Side-chain changes in a nanobody modelled against a Bacteroidota plasmid stabilization protein

The chosen site on this plasmid stabilization protein from Bacteroidota posed a problem of mixed chemistry. Its helical surface interleaved charged side chains with aliphatic and aromatic ones and bordered strand and loop residues, so a binder had to cover greasy patches while accommodating the charges between them. All structures and binding outcomes described here were computed, and none was measured in an assay.

Target sequence: MEKIIIYLPEVRIYFNDLMDVLFKQEYFGFMDSAEEYVLKIKSFIEENIATFPAKNTPVELQQYGEKYLTYKANEHTSWYIFFSQIEQNYFIKFITNNHTSLAAKLNIDY

Starting nanobody (VHH): QVQLQESGGGLVQAGGSLRLSCAASGSIIGAYLMGWYRQAPGKQREFVAISLNGLNFYAGSVKGRFTISRDNAKNTVYLQMNSLEPEDTAVYYCNVRLGVDRYWGQGTQVTVSA

Folding the sequences together gives this model.
């Protein structure tokens, strides 16, 4: 049965904002593609969400989805992708990273 | 709907400091993106400082002199401006992204005299 991944509007806009911020940062001397960075996050989600045992979202964050994935982008940055699942439909509802106060509520090592 | 109001602008001598405030009419705790932009007369609006989930970056012309921050308890975004130069003279606008919507303030004038 084929999975369906649905990025909610807030997440789609988040990715666009992230691309814009990364592009501005690269404008000051870094030429790597901001699009490629965001694509790697999306590819991780699509390749792992149905097969990787996701962690349970702590109760105080349950509004963002029942489970989350962790994508370690490099030695200093990890991304947390929150989702809900109904059958084979995966609704991506929220994304953040380990540099936020919200991530501290996950009680995880960096 | 969130309304943003900037304050803290004014006239300052070169080398001086100002702290701009951007007060929100509602909670901005869920805002993951916030920024300051400026527009000098006859020029296009340019970014000054942006924070995305605590990752801060600055325009090259202000790097090391300006600092963006927020106080969630006061629903306020700040721009600390140090070592001001006449070239910093502009109207400064704050902006936040909350959910799918992006909100802008009306602007505050900063004038730096030589």
């Amino acid at each position: 049965m084929e999975k369906i991944i649905i990025y909610l509007p807030e997440v789609r806009i988040y990715f666009n904002d992230l691309m814009d911020v990364l592009f501005k940062q690269e404008y000051f001397g870094f030429m790597d593609s901001a699009e490629e960075y965001v694509l790697k996050i999306k590819s991780f989600i699509e390749e792992n969400i149905a097969t990787f045992p996701a962690k349970n979202t702590p109760v105080e964050l349950q509004q963002y989805g029942e489970k989350y994935l962790t994508y370690k982008a490099n030695e200093h940055t990890s991304w947390y992708i929150f989702f809900s699942q109904i059958e084979q439909n995966y609704f991506i509802k929220f994304i953040t990273n380990n540099h936020t106060s919200l991530a501290a509520k996950l009680n995880i090592d960096y | 709907q969130v309304q943003l109001q900037e304050s803290g602008g004014g006239l300052v001598q070169a080398g001086g400091s100002l702290r701009l405030s951007c007060a929100a009419s509602g909670s901005i705790i869920g805002a993951y993106l916030m920024g300051w932009y400026r527009q000098a007369p006859g020029k296009q609006r340019e970014f000054v400082a942006i924070s995305l989930n605590g990752l801060n970056f600055y325009a090259g012309s202000v790097k090391g002199r300006f600092t963006i921050s927020r106080d969630n308890a006061k629903n306020t975004v700040y721009l600390q401006m140090n070592s001001l130069e006449p070239e910093d003279t502009a109207v400064y606008y704050c902006n936040v992204r909350l959910g799918v919507d992006r909100y802008w303030g009306q602007g505050t004038q900063v004038t730096v005299s030589a």

Residues were numbered sequentially along each chain, without an antibody numbering scheme. Each round tested one binder mutation against the best design so far, called the reference, which was initially the starting nanobody.

In round 1, the L52R variant was predicted to bind far less tightly than the reference. Binder L52, in CDR2, had nestled against target Y14, D17, L18 and V21, whereas the arginine variant could not be placed reliably. Although target D17 offered an opposite charge, a long, charged side chain probably suited this largely nonpolar patch poorly.

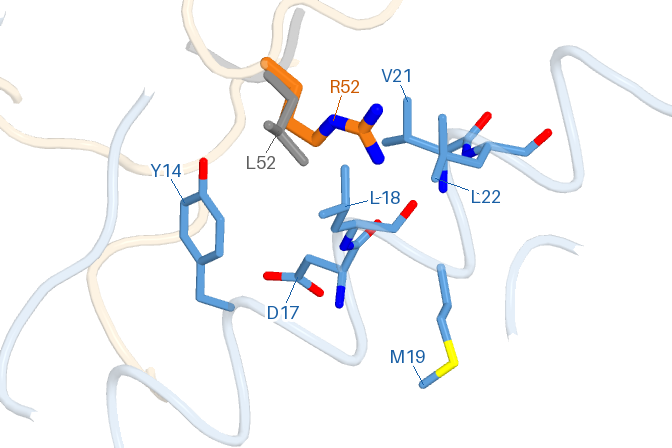
L52R overlaid on the earlier design's pose near target Y14, D17, L18 and V21, with the old side chain gray, the new one orange and target residues blue. The close-ups each come from a single predicted structure, whose polar contacts are dashed; the description keeps to bonds found in a majority of the models.

In round 2, Y32L left the nanobody a weaker predicted binder. Binder Y32, in CDR1, had rested against target Y14 and D17 and formed a hydrogen bond to D17. Leucine gave no dependable model of the complex, plausibly because it offered neither the flat ring nor the hydroxyl.

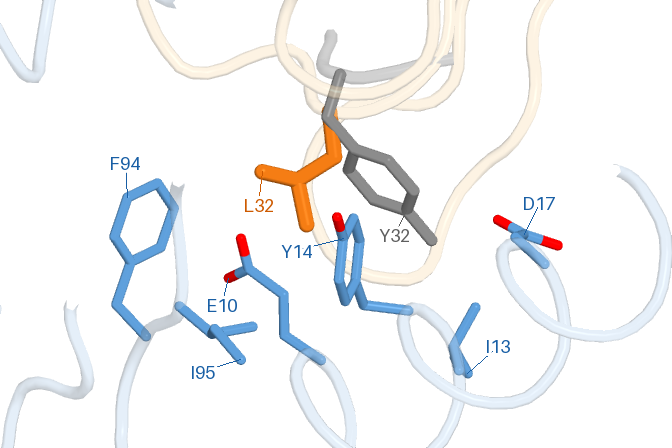
Y32L beside target I13, Y14 and D17.

With L33N, in round 3, predicted binding got worse. Binder L33, also in CDR1, had lain against target D17, and the asparagine variant's position on the target was uncertain. An amide can in principle bond to an aspartate, but the close fit of leucine seemed to matter more.

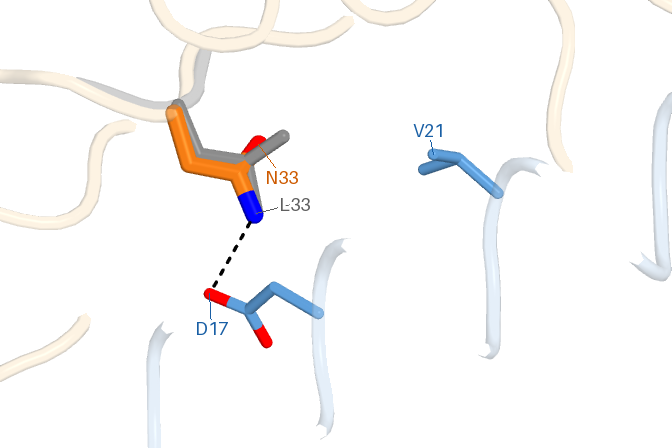
L33N with target D17 and V21.

In round 4, the computed effect of N53Y was to reduce target engagement. Binder N53, in CDR2, had hydrogen-bonded to target Y14 and touched both Y14 and T100. No trustworthy arrangement emerged for tyrosine, whose hydroxyl may have reached too far, on too bulky a ring, to replace the short amide.

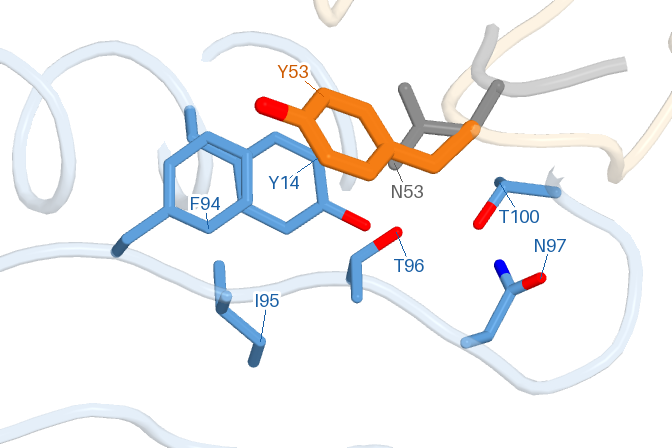
N53Y among target Y14, T96, N97 and T100.

Once N53I was made in round 5, the binder was expected to grip more loosely than the reference. Isoleucine is closer to asparagine in size, but its side chain could not supply the hydrogen bond to target Y14, and the binding geometry was again unresolved. This suggested that polarity mattered as well as bulk.

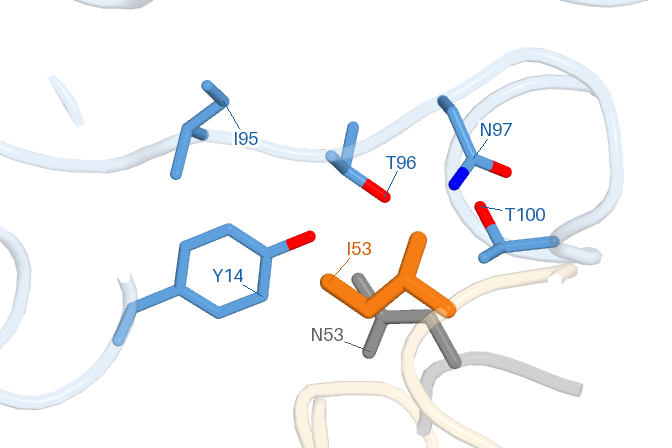
N53I next to target Y14, T96, N97 and T100.

The Y32K variant of round 6 was predicted to bind less tightly than the reference. Lysine might have paired with target D17 in place of the tyrosine's hydrogen bond, but no credible complex resulted. Like leucine, it lacked the ring that had lain against target Y14 and D17.

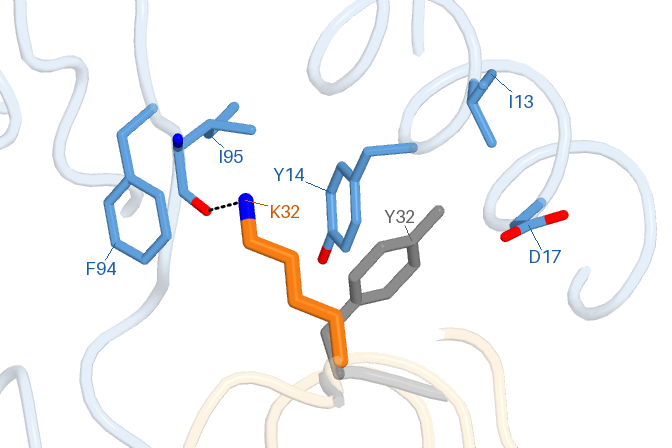
Y32K facing target I13, Y14 and D17.

In round 7, F57H left the nanobody about as good a predicted binder as before. Binder F57, in CDR2, had touched target V21, whereas histidine leaned against Q25, and binder L55 lost its contact with target H99. The smaller, more polar ring apparently found a comparable fit. The mutation was not kept.

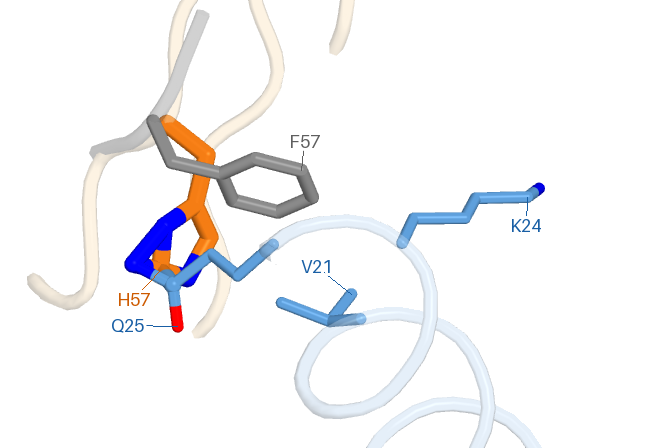
F57H near target V21, K24 and Q25.

With R97D, in round 8, predicted binding got much worse. Binder R97, in CDR3, had lain along target I13 and formed a salt bridge with D17. The aspartate variant had no reliable placement, probably because it removed that reach and pairing and brought a negative charge toward an acidic residue.

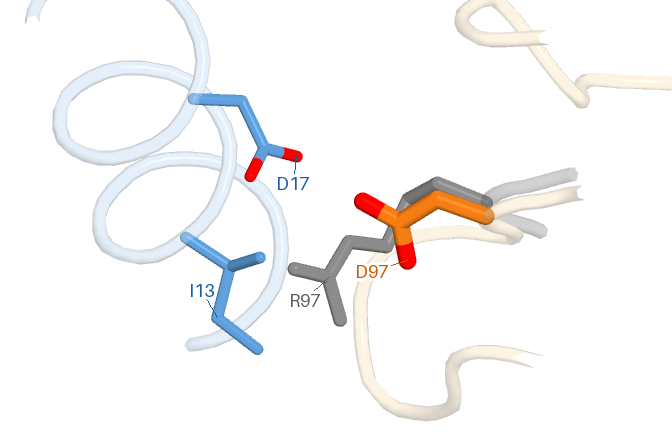
R97D superimposed on the earlier design's pose, with target I13 and D17.

In round 9, the computed effect of I50E was to improve target engagement. Binder I50, in CDR2, had only grazed target V21 and K24. Glutamate settled against V21 and formed a salt bridge with K24, while binder framework residue Y37 gained a hydrogen bond to that lysine. These gains apparently outweighed the new proximity of like charges, binder E50 to target D20 and binder R102 to target K24. The I50E design became the reference.

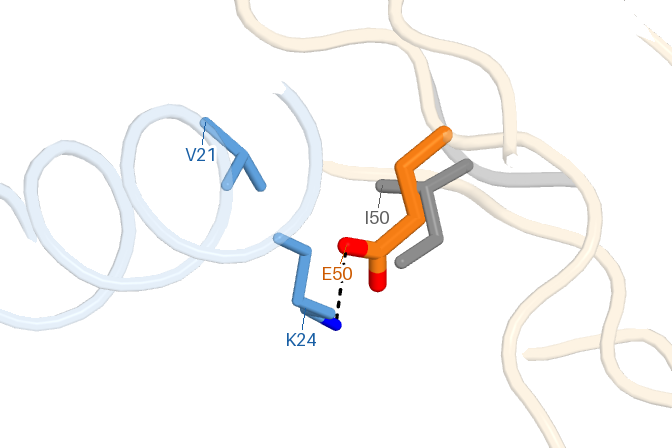
I50E alongside target V21 and K24.

Once Y32L was made in this new reference, in round 10, the binder was expected to grip far more loosely. Binder Y32 had still contacted target Y14 and hydrogen-bonded to D17, and leucine again left the complex ill-defined. The added salt bridge did not appear to make the tyrosine dispensable.

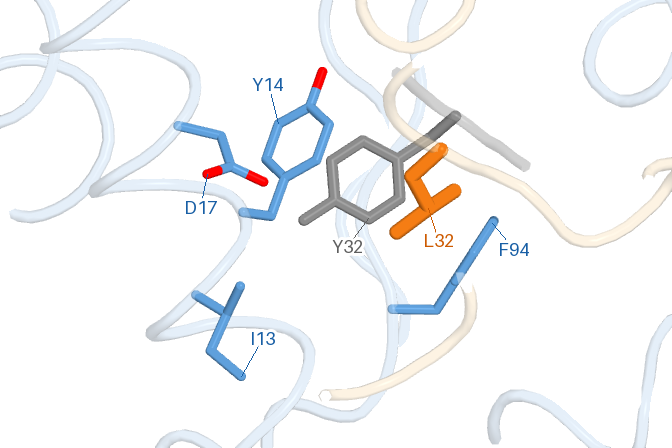
Y32L in the I50E background, with target I13, Y14 and D17.

The G99H variant of round 11 was predicted to bind more tightly than the reference. Binder G99, in CDR3, had no side chain and scarcely reached target E10 and I13. Histidine lay against E10 and hydrogen-bonded to it, presumably filling unused space with a polar ring suited to a carboxylate. G99H was carried forward with I50E.

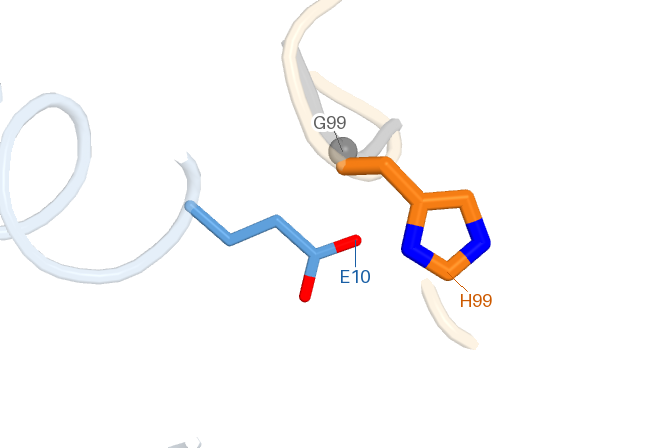
G99H and target E10.

In round 12, R97Y left the nanobody a much weaker predicted binder. Tyrosine could in principle have covered target I13, but it could not reproduce the arginine's salt bridge with D17, and no convincing binding mode was found. Since a neutral replacement fared poorly as well as an acidic one, the positive charge itself was probably important.

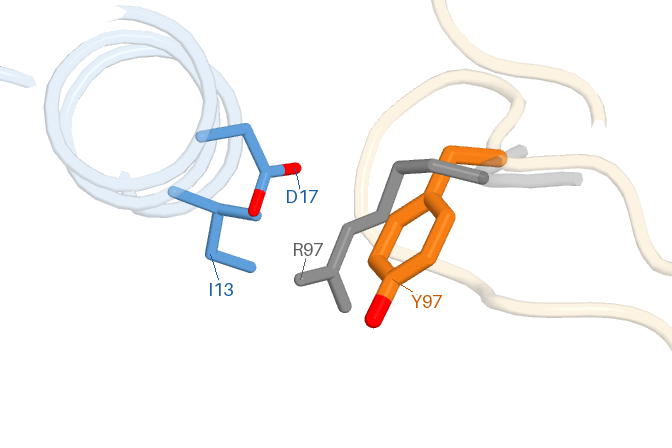
R97Y close to target I13 and D17.

With L52E, in round 13, predicted binding got far worse. In this reference, binder L52 touched target W79 as well as Y14, D17, L18 and V21. The glutamate variant could not be positioned with any certainty. Burying a carboxylate among nonpolar groups and beside target D17 would be expected to be costly.

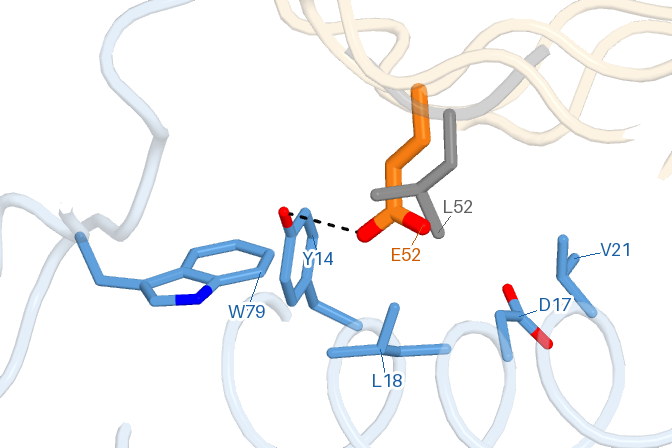
L52E amid target Y14, D17, L18, V21 and W79.

In round 14, the computed effect of L52R, now in the doubly mutated reference, was a large reduction in target engagement. The leucine's contacts, from target Y14 to W79, again gave way to an uncertain complex. That charges of both signs fared badly pointed to a need for a compact hydrophobic side chain.

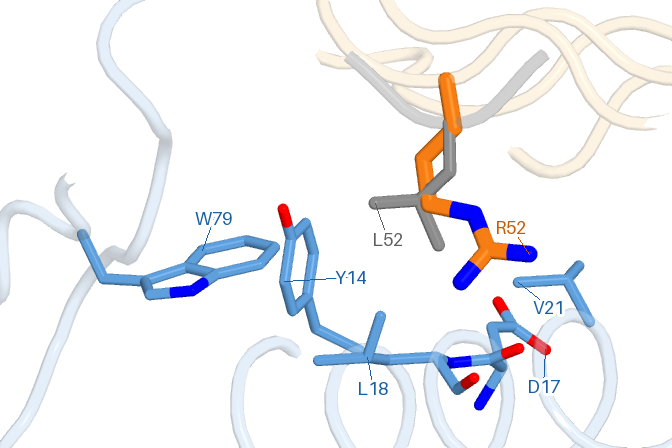
L52R laid onto the earlier design's pose among target Y14, D17, L18, V21 and W79.

Once L33I was made in round 15, the binder was expected to grip far more loosely than the reference. Isoleucine still touched target D17, as leucine had, although binder L52 lost contact with target V21. So small a change did not explain so large a loss. Branching nearer the backbone may have disturbed the loops, and hydrophobicity alone seemed insufficient here.

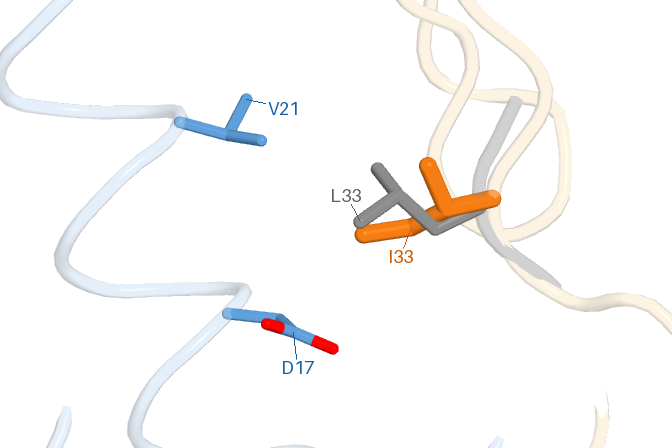
L33I beside target D17 and V21.

The N53F variant of round 16 was predicted to bind far less tightly than the reference. Besides its hydrogen bond to target Y14 and contact with T100, binder N53 now had a backbone hydrogen bond with target N97. Phenylalanine yielded no well-defined complex, consistent with a confined, polar spot unsuited to large or greasy side chains.

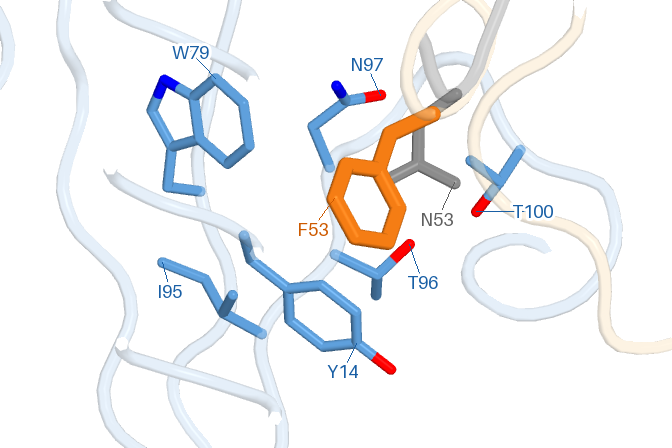
N53F with target Y14, W79, T96, N97 and T100.

In round 17, N53D left the nanobody a much stronger predicted binder. Aspartate preserved the hydrogen bond to target Y14, the contacts with Y14 and T100 and the backbone bond with N97, and it added a hydrogen bond to target T96. Nearly identical to asparagine in shape, it probably fitted the same space while offering a better acceptor to nearby hydroxyls. N53D joined I50E and G99H in the reference.

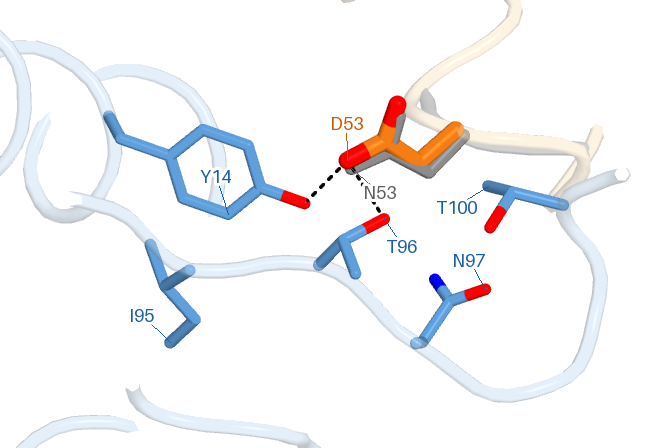
N53D among target Y14, T96, N97 and T100.

With V100I, in round 18, predicted binding stayed about where it was. Binder V100, in CDR3, had touched target P9, E10 and I13, and isoleucine retained only E10 and I13. The extra carbon seemed to be tolerated without adding useful contact, and valine was kept.

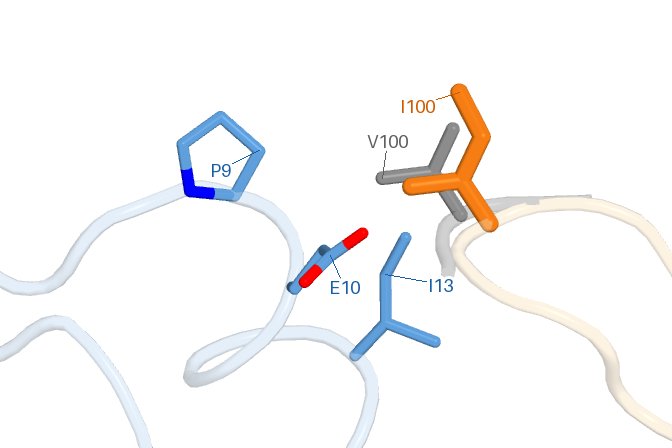
V100I against target P9, E10 and I13.

In round 19, the computed target engagement of Y58K was comparable to that of the reference. Binder Y58, in CDR2, had formed a backbone hydrogen bond with target Q25, and lysine did the same. A main-chain interaction would be expected to depend little on the side chain. The mutation was not adopted.

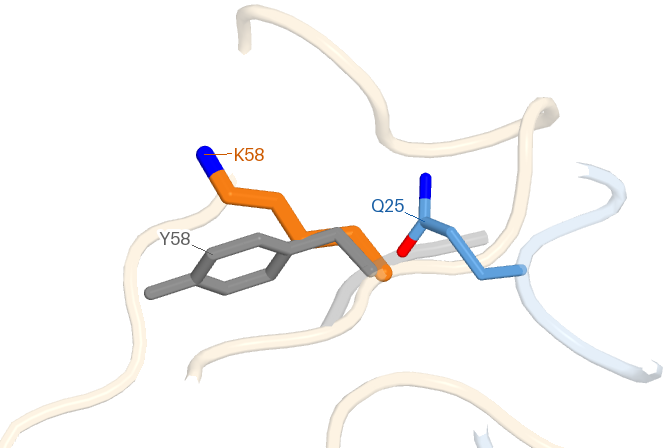
Y58K near target Q25.

The best design overall carried I50E, N53D and G99H. It was predicted to bind far better than the starting nanobody, and its interface was modelled with confidence.

Final nanobody: QVQLQESGGGLVQAGGSLRLSCAASGSIIGAYLMGWYRQAPGKQREFVAESLDGLNFYAGSVKGRFTISRDNAKNTVYLQMNSLEPEDTAVYYCNVRLHVDRYWGQGTQVTVSA

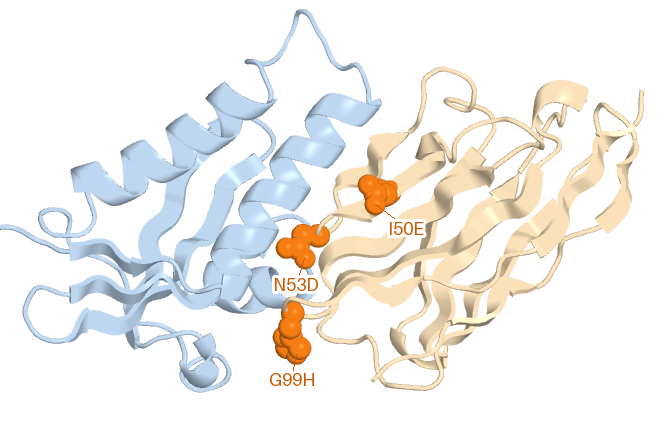
The whole final complex, with the target pale blue, the binder pale orange and the side chains changed by I50E, N53D and G99H as orange spheres.

Taken together, the predictions favored a binder anchored around target Y14 and D17. On the binder, this meant a tyrosine at 32 to cover both and hydrogen-bond to D17, an arginine at 97 to pair with D17 and lie along I13, a leucine at 52 against Y14, D17 and L18, and specifically a leucine at 33. Around that core, they favored polar side chains matched to particular partners: a short aspartate at binder position 53 for target Y14 and T96, a glutamate at 50 for target K24, and a histidine at 99 for target E10.

Binder positions 57, 58 and 100 tolerated the single alternatives tried, without predicted gain. The predictions argued against either charge at binder position 52, bulky or nonpolar residues at 53, loss of the tyrosine at 32 or the arginine at 97, and even a conservative replacement of the leucine at 33.